The starting design is a 68-residue, three-helix minibinder modelled against a bacterial steroid delta-isomerase. All structures and binding effects described here are predicted rather than measured.

Target sequence: MIFKNGEGFKPDEIIQNTPQDLAQIQLNAYNAKDIESFLAVYSNDVEVYEFPDKLLYKGIEKMRETYQPFFKSSPELHCKLVNRIVNGNYVIDQELITGNPRKPEINATAMYEVDGGLIKKIWFLKLP

Starting binder: QLSEEEIEKLIEENLEEFLDALDELGATEEEFKELLKEFEKKFPDEKIWKLFVKRAEGAYIAYYKYGQ

This is the structural model for those sequences.
């Protein structure tokens, strides 16, 4: 976060990622299949839901166990951002995912809730 | 008895077999649960079985349910 008051920016202020920056960082990490960069934007107590209220799992350790083997098995994995809606601390991404070796094409919708500069909650729409 | 590397290899091999079978069955939640029951027989060590179940649940979410 950078601001001016007519005298220039204040260099001692910490620039934080916006909610859309966090969404983009995890998308780039997903496409790079970089598990450490992927996990870095999520809180330790992240909650992952199927919309509206079905908890799929909680915690960064469960997220690592979910994605680390998947990234390793999916060298052609690619998520194209089709559309992004940003409203306050929420981001909704429409995604086209290819290169999943077990499901050739996925049209996904994910919503992220950001708090304290980290993604705290995710909701996935159930695939059709 | 088994090293961590041997446990990881055992889980990876059985997970691949599990997911291949799931593809043939159609990957519904009901079919996932039924297939897990069949695979339990392959894991007499309960600690290793729990690790396999966690890995299989993660794989199901990542590969089939939500894409991300």
């Amino acid at each position: 976060m950078i601001f001016k008051n007519g005298e220039g920016f204040k260099p001692d202020e910490i620039i934080q990622n916006t909610p859309q920056d966090l969404a983009q960082i995890q998308l780039n990490a997903y496409n790079a299949k970089d598990i450490e960069s992927f996990l870095a934007v999520y809180s330790n107590d992240v909650e992952v839901y199927e919309f509206p209220d079905k908890l799929l799992y909680k915690g960064i350790e469960k997220m690592r166990e979910t994605y680390q083997p998947f990234f390793k098995s999916s060298p052609e994995l690619h998520c194209k951002l089709v559309n992004r809606i940003v409203n306050g601390n929420y981001v909704i991404d429409q995604e086209l995912i290819t290169g999943n070796p077990r499901k050739p094409e996925i049209n996904a919708t994910a919503m992220y809730e950001v708090d304290g500069g980290l993604i705290k909650k995710i909701w996935f729409l159930k695939l059709p | 008895q088994l090293s961590e590397e041997e446990i990881e290899k055992l889980i990876e091999e059985n997970l691949e077999e599990f997911l291949d079978a799931l593809d043939e069955l159609g990957a519904t939640e009901e079919e996932f649960k039924e297939l897990l029951k069949e695979f339990e027989k392959k894991f007499p060590d309960e600690k290793i079985w729990k690790l396999f179940v966690k890995r299989a649940e993660g794989a199901y979410i990542a590969y089939y349910k939500y894409g991300q």

The binder's first helix gathers around target R102, with E16, D20 and D23 forming salt bridges and L19 lying against it. In the second helix, binder E29 pairs with target K54. The third helix sets binder A62 and Y63 against target F70, and the tail, binder Y66 to Q68, reaches target F124, Y30 and E95. Every swap is made in the binder, and each candidate is built on and compared with the reference, the best design up to that point.

## Candidate 1: R55W

R55W is disfavored by the calculation. The arginine in the third helix rests against target P69, whereas tryptophan finds no lasting partner. A long, flexible side chain probably reaches the proline more easily than a rigid ring system does.

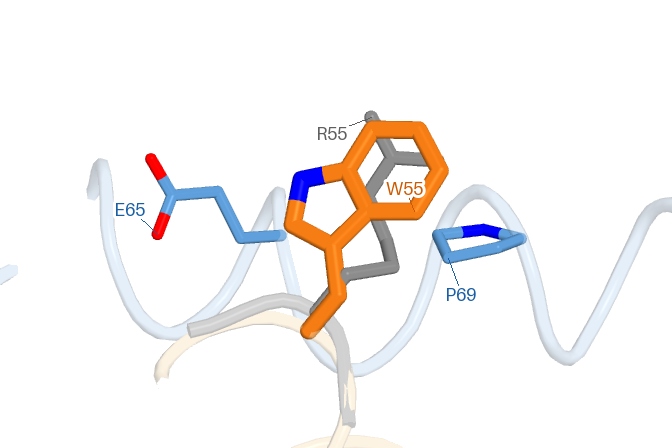
Binder R55W near target E65 and P69, with the old side chain gray, the new one orange and target residues blue. The close-ups each come from a single predicted structure, whose polar contacts are dashed; the description keeps to bonds found in a majority of the models.

## Candidate 2: E16D+A62V

E16D+A62V leaves predicted affinity about level, and the reference stays. The shorter aspartate in the first helix gives up the salt bridge to target R102. Valine in the third keeps target F70, adds T66 and Y67, and makes a backbone hydrogen bond to N100. The effects may cancel, or both may be small.

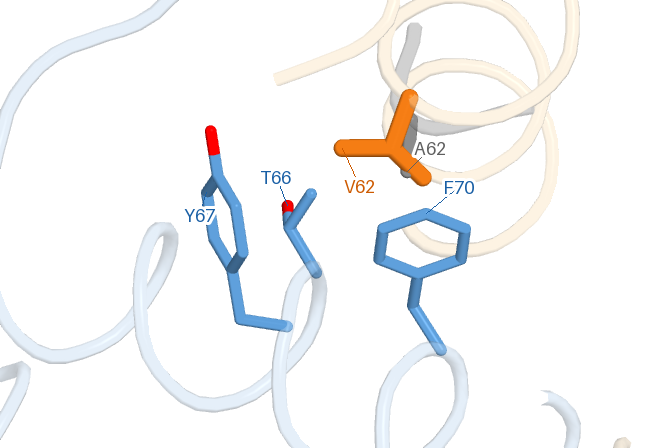
Binder A62V beside target T66, Y67 and F70.

## Candidate 3: L2M+K9E

With L2M+K9E, the modelled interaction gets stronger, and both swaps enter the reference. Neither position, one near the N-terminus and one in the first helix, engages the target before or after. Binder E16 even loses its salt bridge to target R102, so the contacts do not explain the gain.

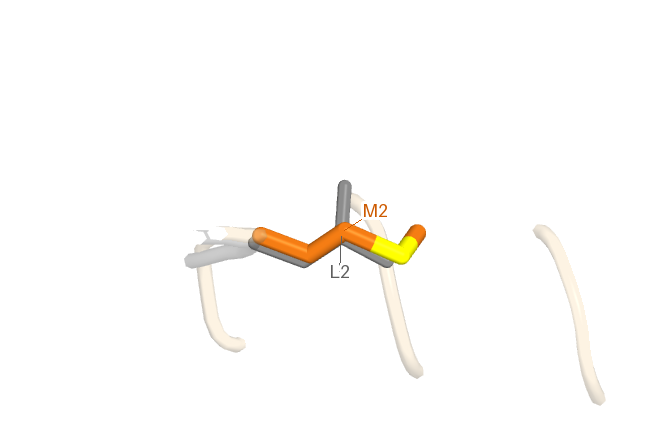
Binder L2M, with no target residue near enough to draw.

## Candidate 4: L19N

L19N makes predicted affinity fall sharply. Leucine in the first helix lies against target R102, which asparagine only grazes. Arginine has a hydrocarbon stem as well as a charged tip, and a small polar amide is probably a poor cover for that stem. Asparagine also tends to destabilize helices.

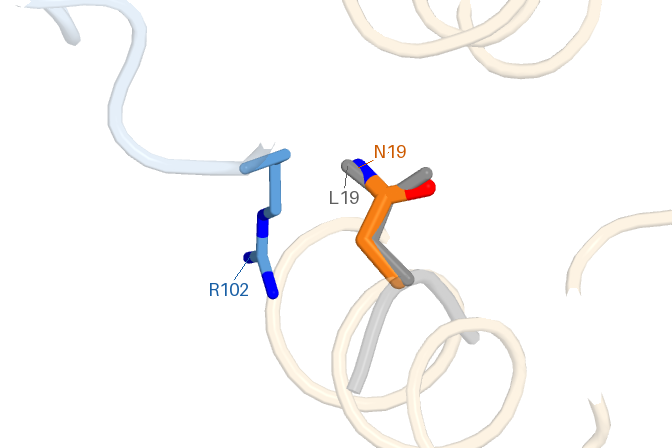
Binder L19N next to target R102.

## Candidate 5: Y63E

Y63E is computed to be strongly unfavorable. This third-helix tyrosine nestles among target F70, P101 and R102 and hydrogen-bonds to S73. Glutamate retains the F70 contact and a backbone bond to target N100, and gains a salt bridge to R102, but loses P101 and S73. The added charge pair apparently cannot replace the ring and its hydroxyl.

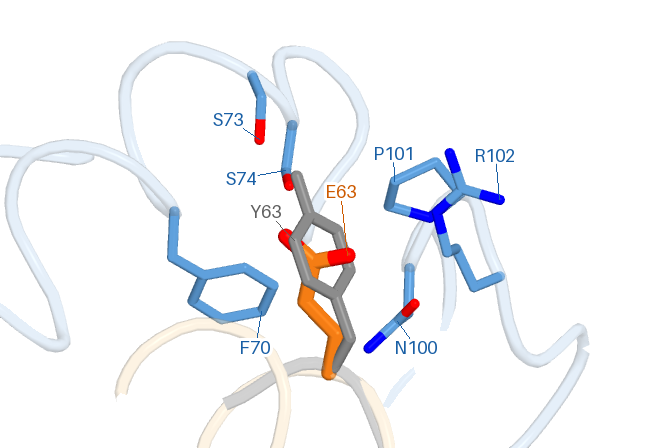
Binder Y63E among target F70, S73, N100, P101 and R102.

## Candidate 6: R55K+Y63W

R55K+Y63W underperforms in silico by a wide margin. Lysine keeps the charge at binder position 55 but loses target P69. Tryptophan preserves the contacts with target F70, P101 and R102 but lacks the hydrogen bond to S73. An aromatic ring alone may be insufficient here, though either swap could be responsible.

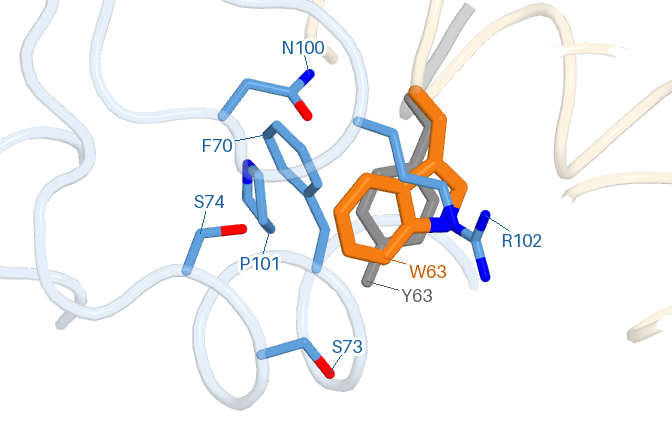
Binder Y63W among target F70, S73, N100, P101 and R102.

## Candidate 7: A62L

For A62L, the modelled interaction gets weaker. Leucine extends alanine's contact with target F70 to T66 and Y67. Elsewhere, binder E16 regains target R102 and binder K65 forms a backbone bond to target L127. The extra contacts bring no benefit, which suggests that leucine crowds the space against the target's helix.

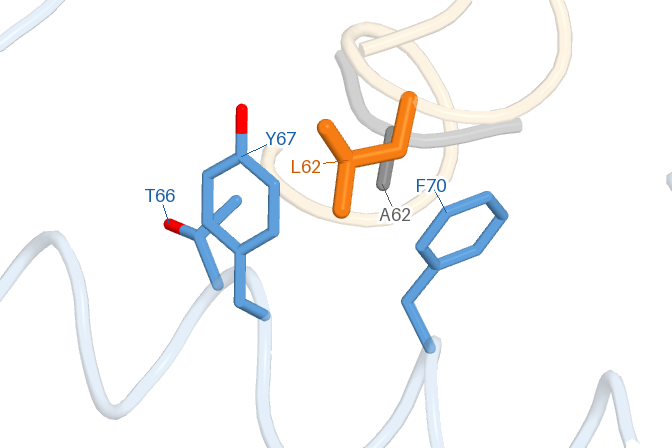
Binder A62L against target T66, Y67 and F70.

## Candidate 8: Y66I

Y66I is favored by the calculation and joins the reference. The tail tyrosine hydrogen-bonds to target E50 and touches L56 and F124, while isoleucine keeps only F124. Nearby, binder K65 settles against target L56, and the backbone bond of binder G67 moves from target Y30 to N100. The E16 bridge to target R102 returns, although binder Q68 loses its bond to target Y112. A compact hydrophobic side chain may let the tail seat more comfortably.

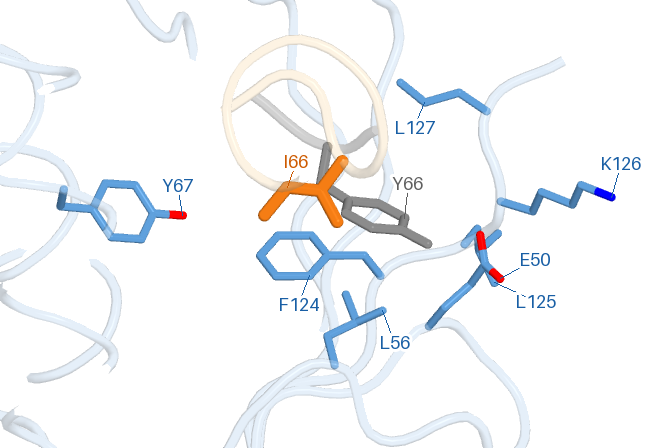
Binder Y66I with target E50, L56, Y67 and F124 among its neighbors.

## Candidate 9: Y63D

Predicted affinity falls steeply with Y63D. Aspartate still touches target F70 and R102, but loses P101 and the hydrogen bonds to S73 and N100. Binder E16 also lets go of target R102. Like glutamate and tryptophan, aspartate fails to bond with S73, suggesting that tyrosine's combination of shape and hydroxyl matters.

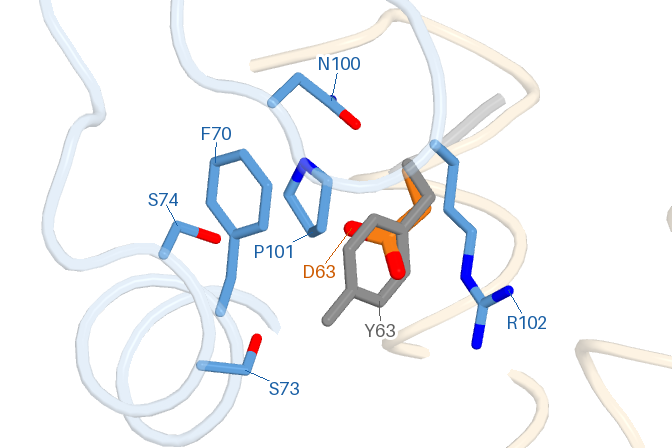
Binder Y63D among target F70, S73, N100, P101 and R102.

## Candidate 10: D20E+G67M

D20E+G67M is heavily disfavored by the calculation. Glutamate in the first helix loses aspartate's salt bridge to target R102 despite carrying the same charge. In the tail, methionine reaches target I97, K103, I106 and L127, and the backbone bond shifts from N100 to Y30. The broken bridge, a crowded tail or both could account for the result.

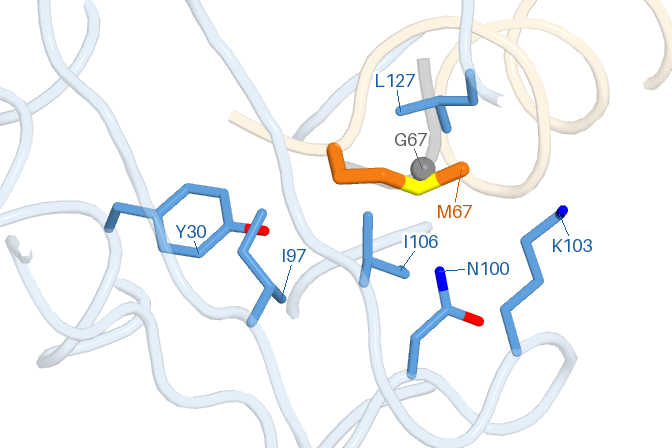
Binder G67M near target Y30, I97, K103, I106 and L127.

## Candidate 11: T28S

T28S outperforms in silico and becomes the reference. Neither threonine nor serine, in the loop before the second helix, holds on to the target. Farther along, binder I61 gains target T66, binder I66 gains target Y67, and binder Q68 hydrogen-bonds to target Q26. Contacts with target L56 and the binder G67 bond to target N100 disappear. Any benefit is presumably indirect, perhaps through how the helices settle.

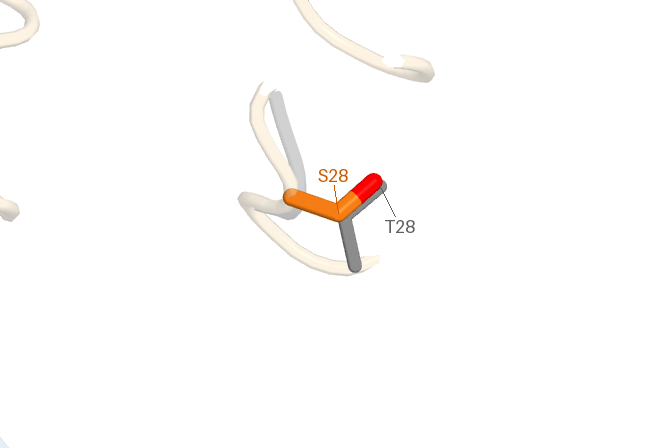
Binder T28S, with no target residue within drawing range.

## Candidate 12: L51K+G67M

With L51K+G67M, the modelled interaction gets much weaker. Binder position 51, in the third helix, stays off the interface. Methionine replaces glycine's glancing contacts with firmer ones to target I97, I106, A108 and L127, plus a backbone bond to Y30, while binder I66 slips from target Y67. This second loss involving G67M hints at crowding, but removing leucine could also disturb the binder's fold.

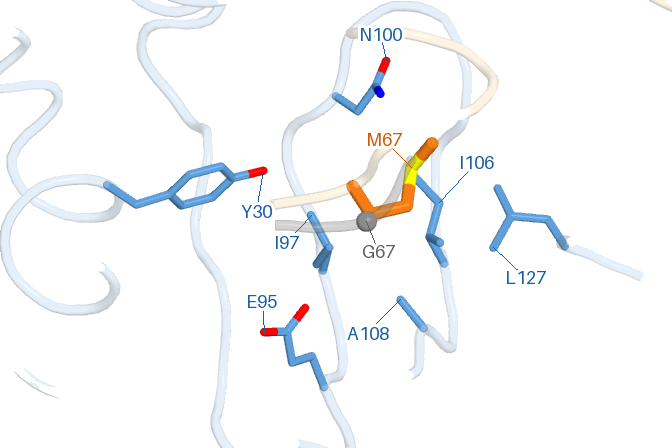
Binder G67M near target Y30, I97, I106, A108 and L127.

## Candidate 13: Y64D+Q68L

The calculation finds Y64D+Q68L highly unfavorable. Aspartate at the end of the third helix gives up tyrosine's contact with target R102, gaining a salt bridge to K103 and a backbone bond to K126. The terminal leucine still sits among target L27, Y30 and C79, but cannot make glutamine's hydrogen bonds to Q26 and Y112. That pocket may need a polar group, although the swaps are not separated.

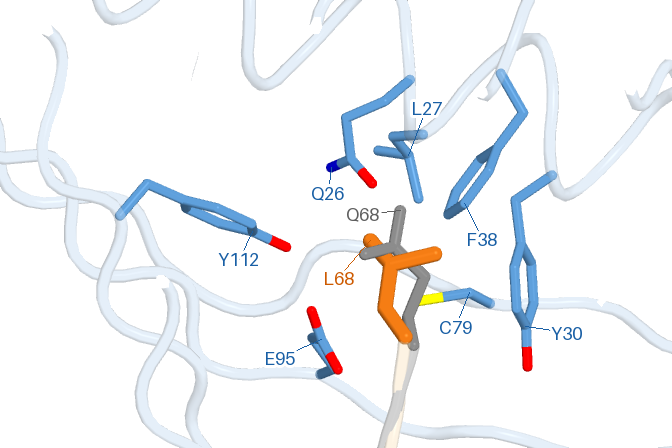
Binder Q68L among target Q26, L27, Y30, C79, E95 and Y112.

## Candidate 14: A62Y

A62Y lowers predicted affinity greatly. Tyrosine touches target Y67 as well as F70, but its neighbors suffer: binder I61 leaves target T66, binder Y63 loses its backbone bond to target N100, and binder Y64 leaves target R102. The ring seems to push the third helix out of position, consistent with the smaller penalty for leucine.

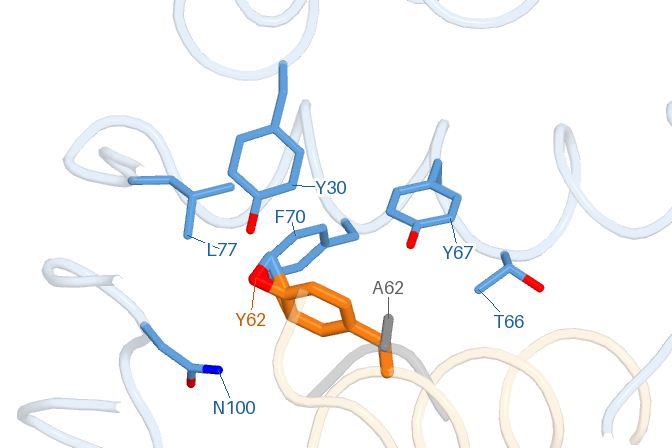
Binder A62Y beside target T66, Y67, F70 and N100.

## Candidate 15: D23H+I66A

D23H+I66A falls far short of the reference in silico. Histidine in the first helix forfeits the salt bridge to target R102, and the bridge from binder E16 goes too. Alanine in the tail keeps target F124 but no longer reaches Y67. Both charge pairing and hydrophobic contact shrink, so the loss cannot be assigned to one swap.

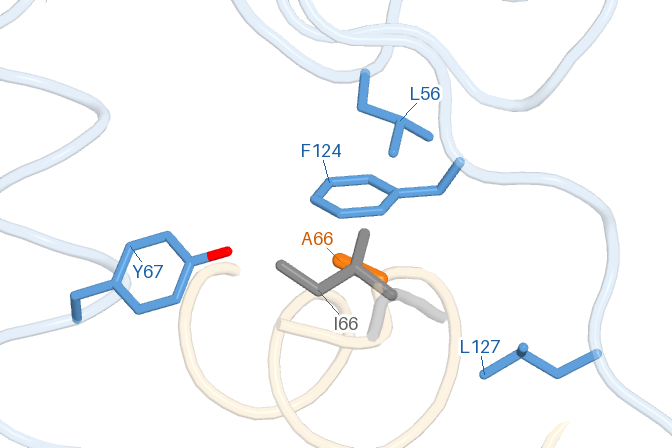
Binder I66A near target L56, Y67, F124 and L127.

## Candidate 16: Y60F

Y60F is computed to be unfavorable. It removes a hydroxyl from a third-helix residue that has no persistent target contact in either form. Binder Q68 nevertheless shifts from target L27 and C79 toward I97 and F124. The hydroxyl may help organize the binder, but the contacts offer no direct explanation.

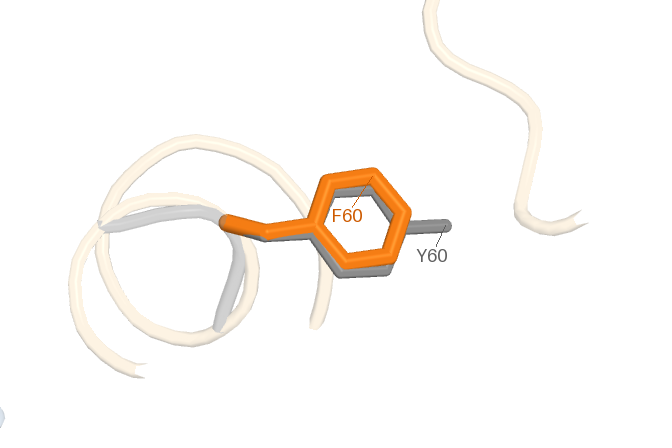
Binder Y60F, with no target residue close enough to show.

## Candidate 17: E31K+G67A

Predicted affinity falls with E31K+G67A. The charge reversal in the second helix occurs away from the interface. Alanine touches target A108 and makes a backbone bond to Y30, while binder Q68 loses target L27, C79 and its backbone bond to E95. Even a methyl group may displace the tail, although E31K could contribute.

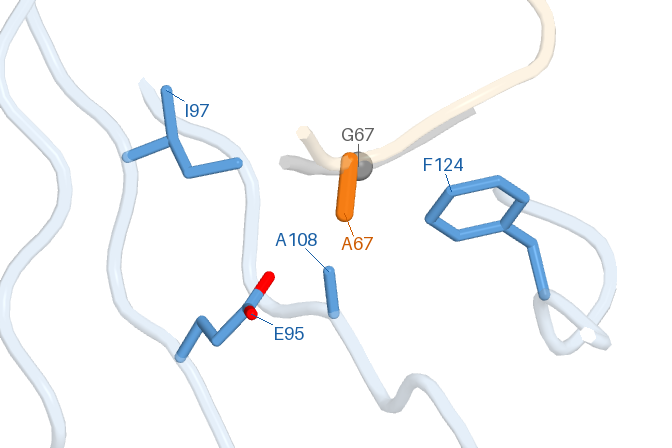
Binder G67A near target E95, I97, A108 and F124.

## Candidate 18: E16Y+A62R

E16Y+A62R weakens the modelled interaction considerably. Tyrosine cannot keep glutamate's salt bridge to target R102. Arginine hydrogen-bonds to target Y30 and spreads across T66, Y67 and F70, while binder I61, I66 and Q68 each give up a contact. This fits the pattern of large residues crowding binder position 62, though E16Y may share the cost.

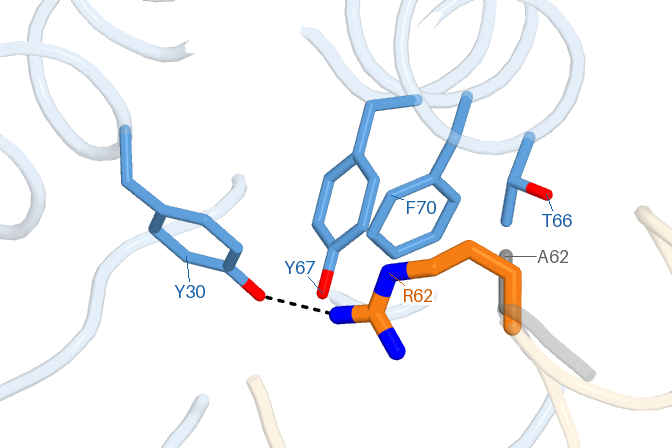
Binder A62R against target Y30, T66, Y67 and F70.

## Candidate 19: Q1S

Q1S makes no appreciable difference to predicted affinity and is not retained. Neither glutamine nor serine at the binder's N-terminus engages the target, so a neutral result is unsurprising.

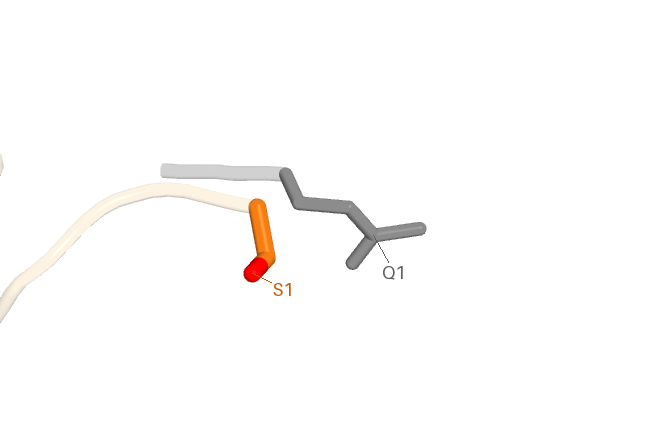
Binder Q1S, with no target residue nearby to draw.

## The final design

The best design is candidate 11, which carries L2M+K9E+T28S+Y66I. It far outperforms the starting design in silico, and its interface is predicted with confidence. Of the changed residues, only I66 rests directly on the target.

Final binder: QMSEEEIEELIEENLEEFLDALDELGASEEEFKELLKEFEKKFPDEKIWKLFVKRAEGAYIAYYKIGQ

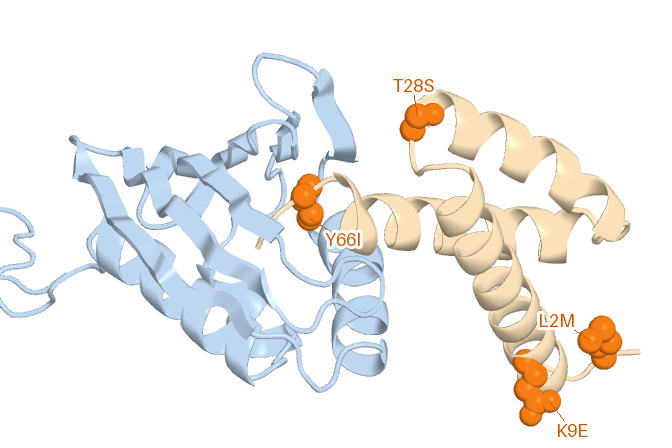
The final complex, with the target pale blue, the binder pale orange and side chains that differ from the start as orange spheres.

## What the target wants

The predictions favor surrounding target R102 with both acidic and hydrophobic groups: binder D20 and D23 for charge, with L19 and Y64 alongside. The bridge from binder E16 appears less essential, since one improvement comes without it. Further salt bridges, never varied directly, join binder E29, K54 and K65 to target K54, E65 and E50, respectively.

On the third helix, the calculations prefer tyrosine at binder position 63, contacting target F70 and P101 and bonding to S73, and arginine at 55 against target P69. Binder position 62 suits a small side chain: alanine, or possibly valine. The hydroxyl of binder Y60 is also preferred, despite making no target contact.

In the tail, the modelled interaction benefits from isoleucine at binder position 66, against target Y67 and F124. Glycine at 67 and a hydrogen-bonding glutamine at 68 also look preferable, though their alternatives appear only in paired swaps.

The predictions argue against acids at binder position 63, a small polar residue at 19, and bulk at 62 or probably 67. At these tight sites, a side chain that touches more of the target is repeatedly computed to fare worse than a small one that leaves its neighbors in place.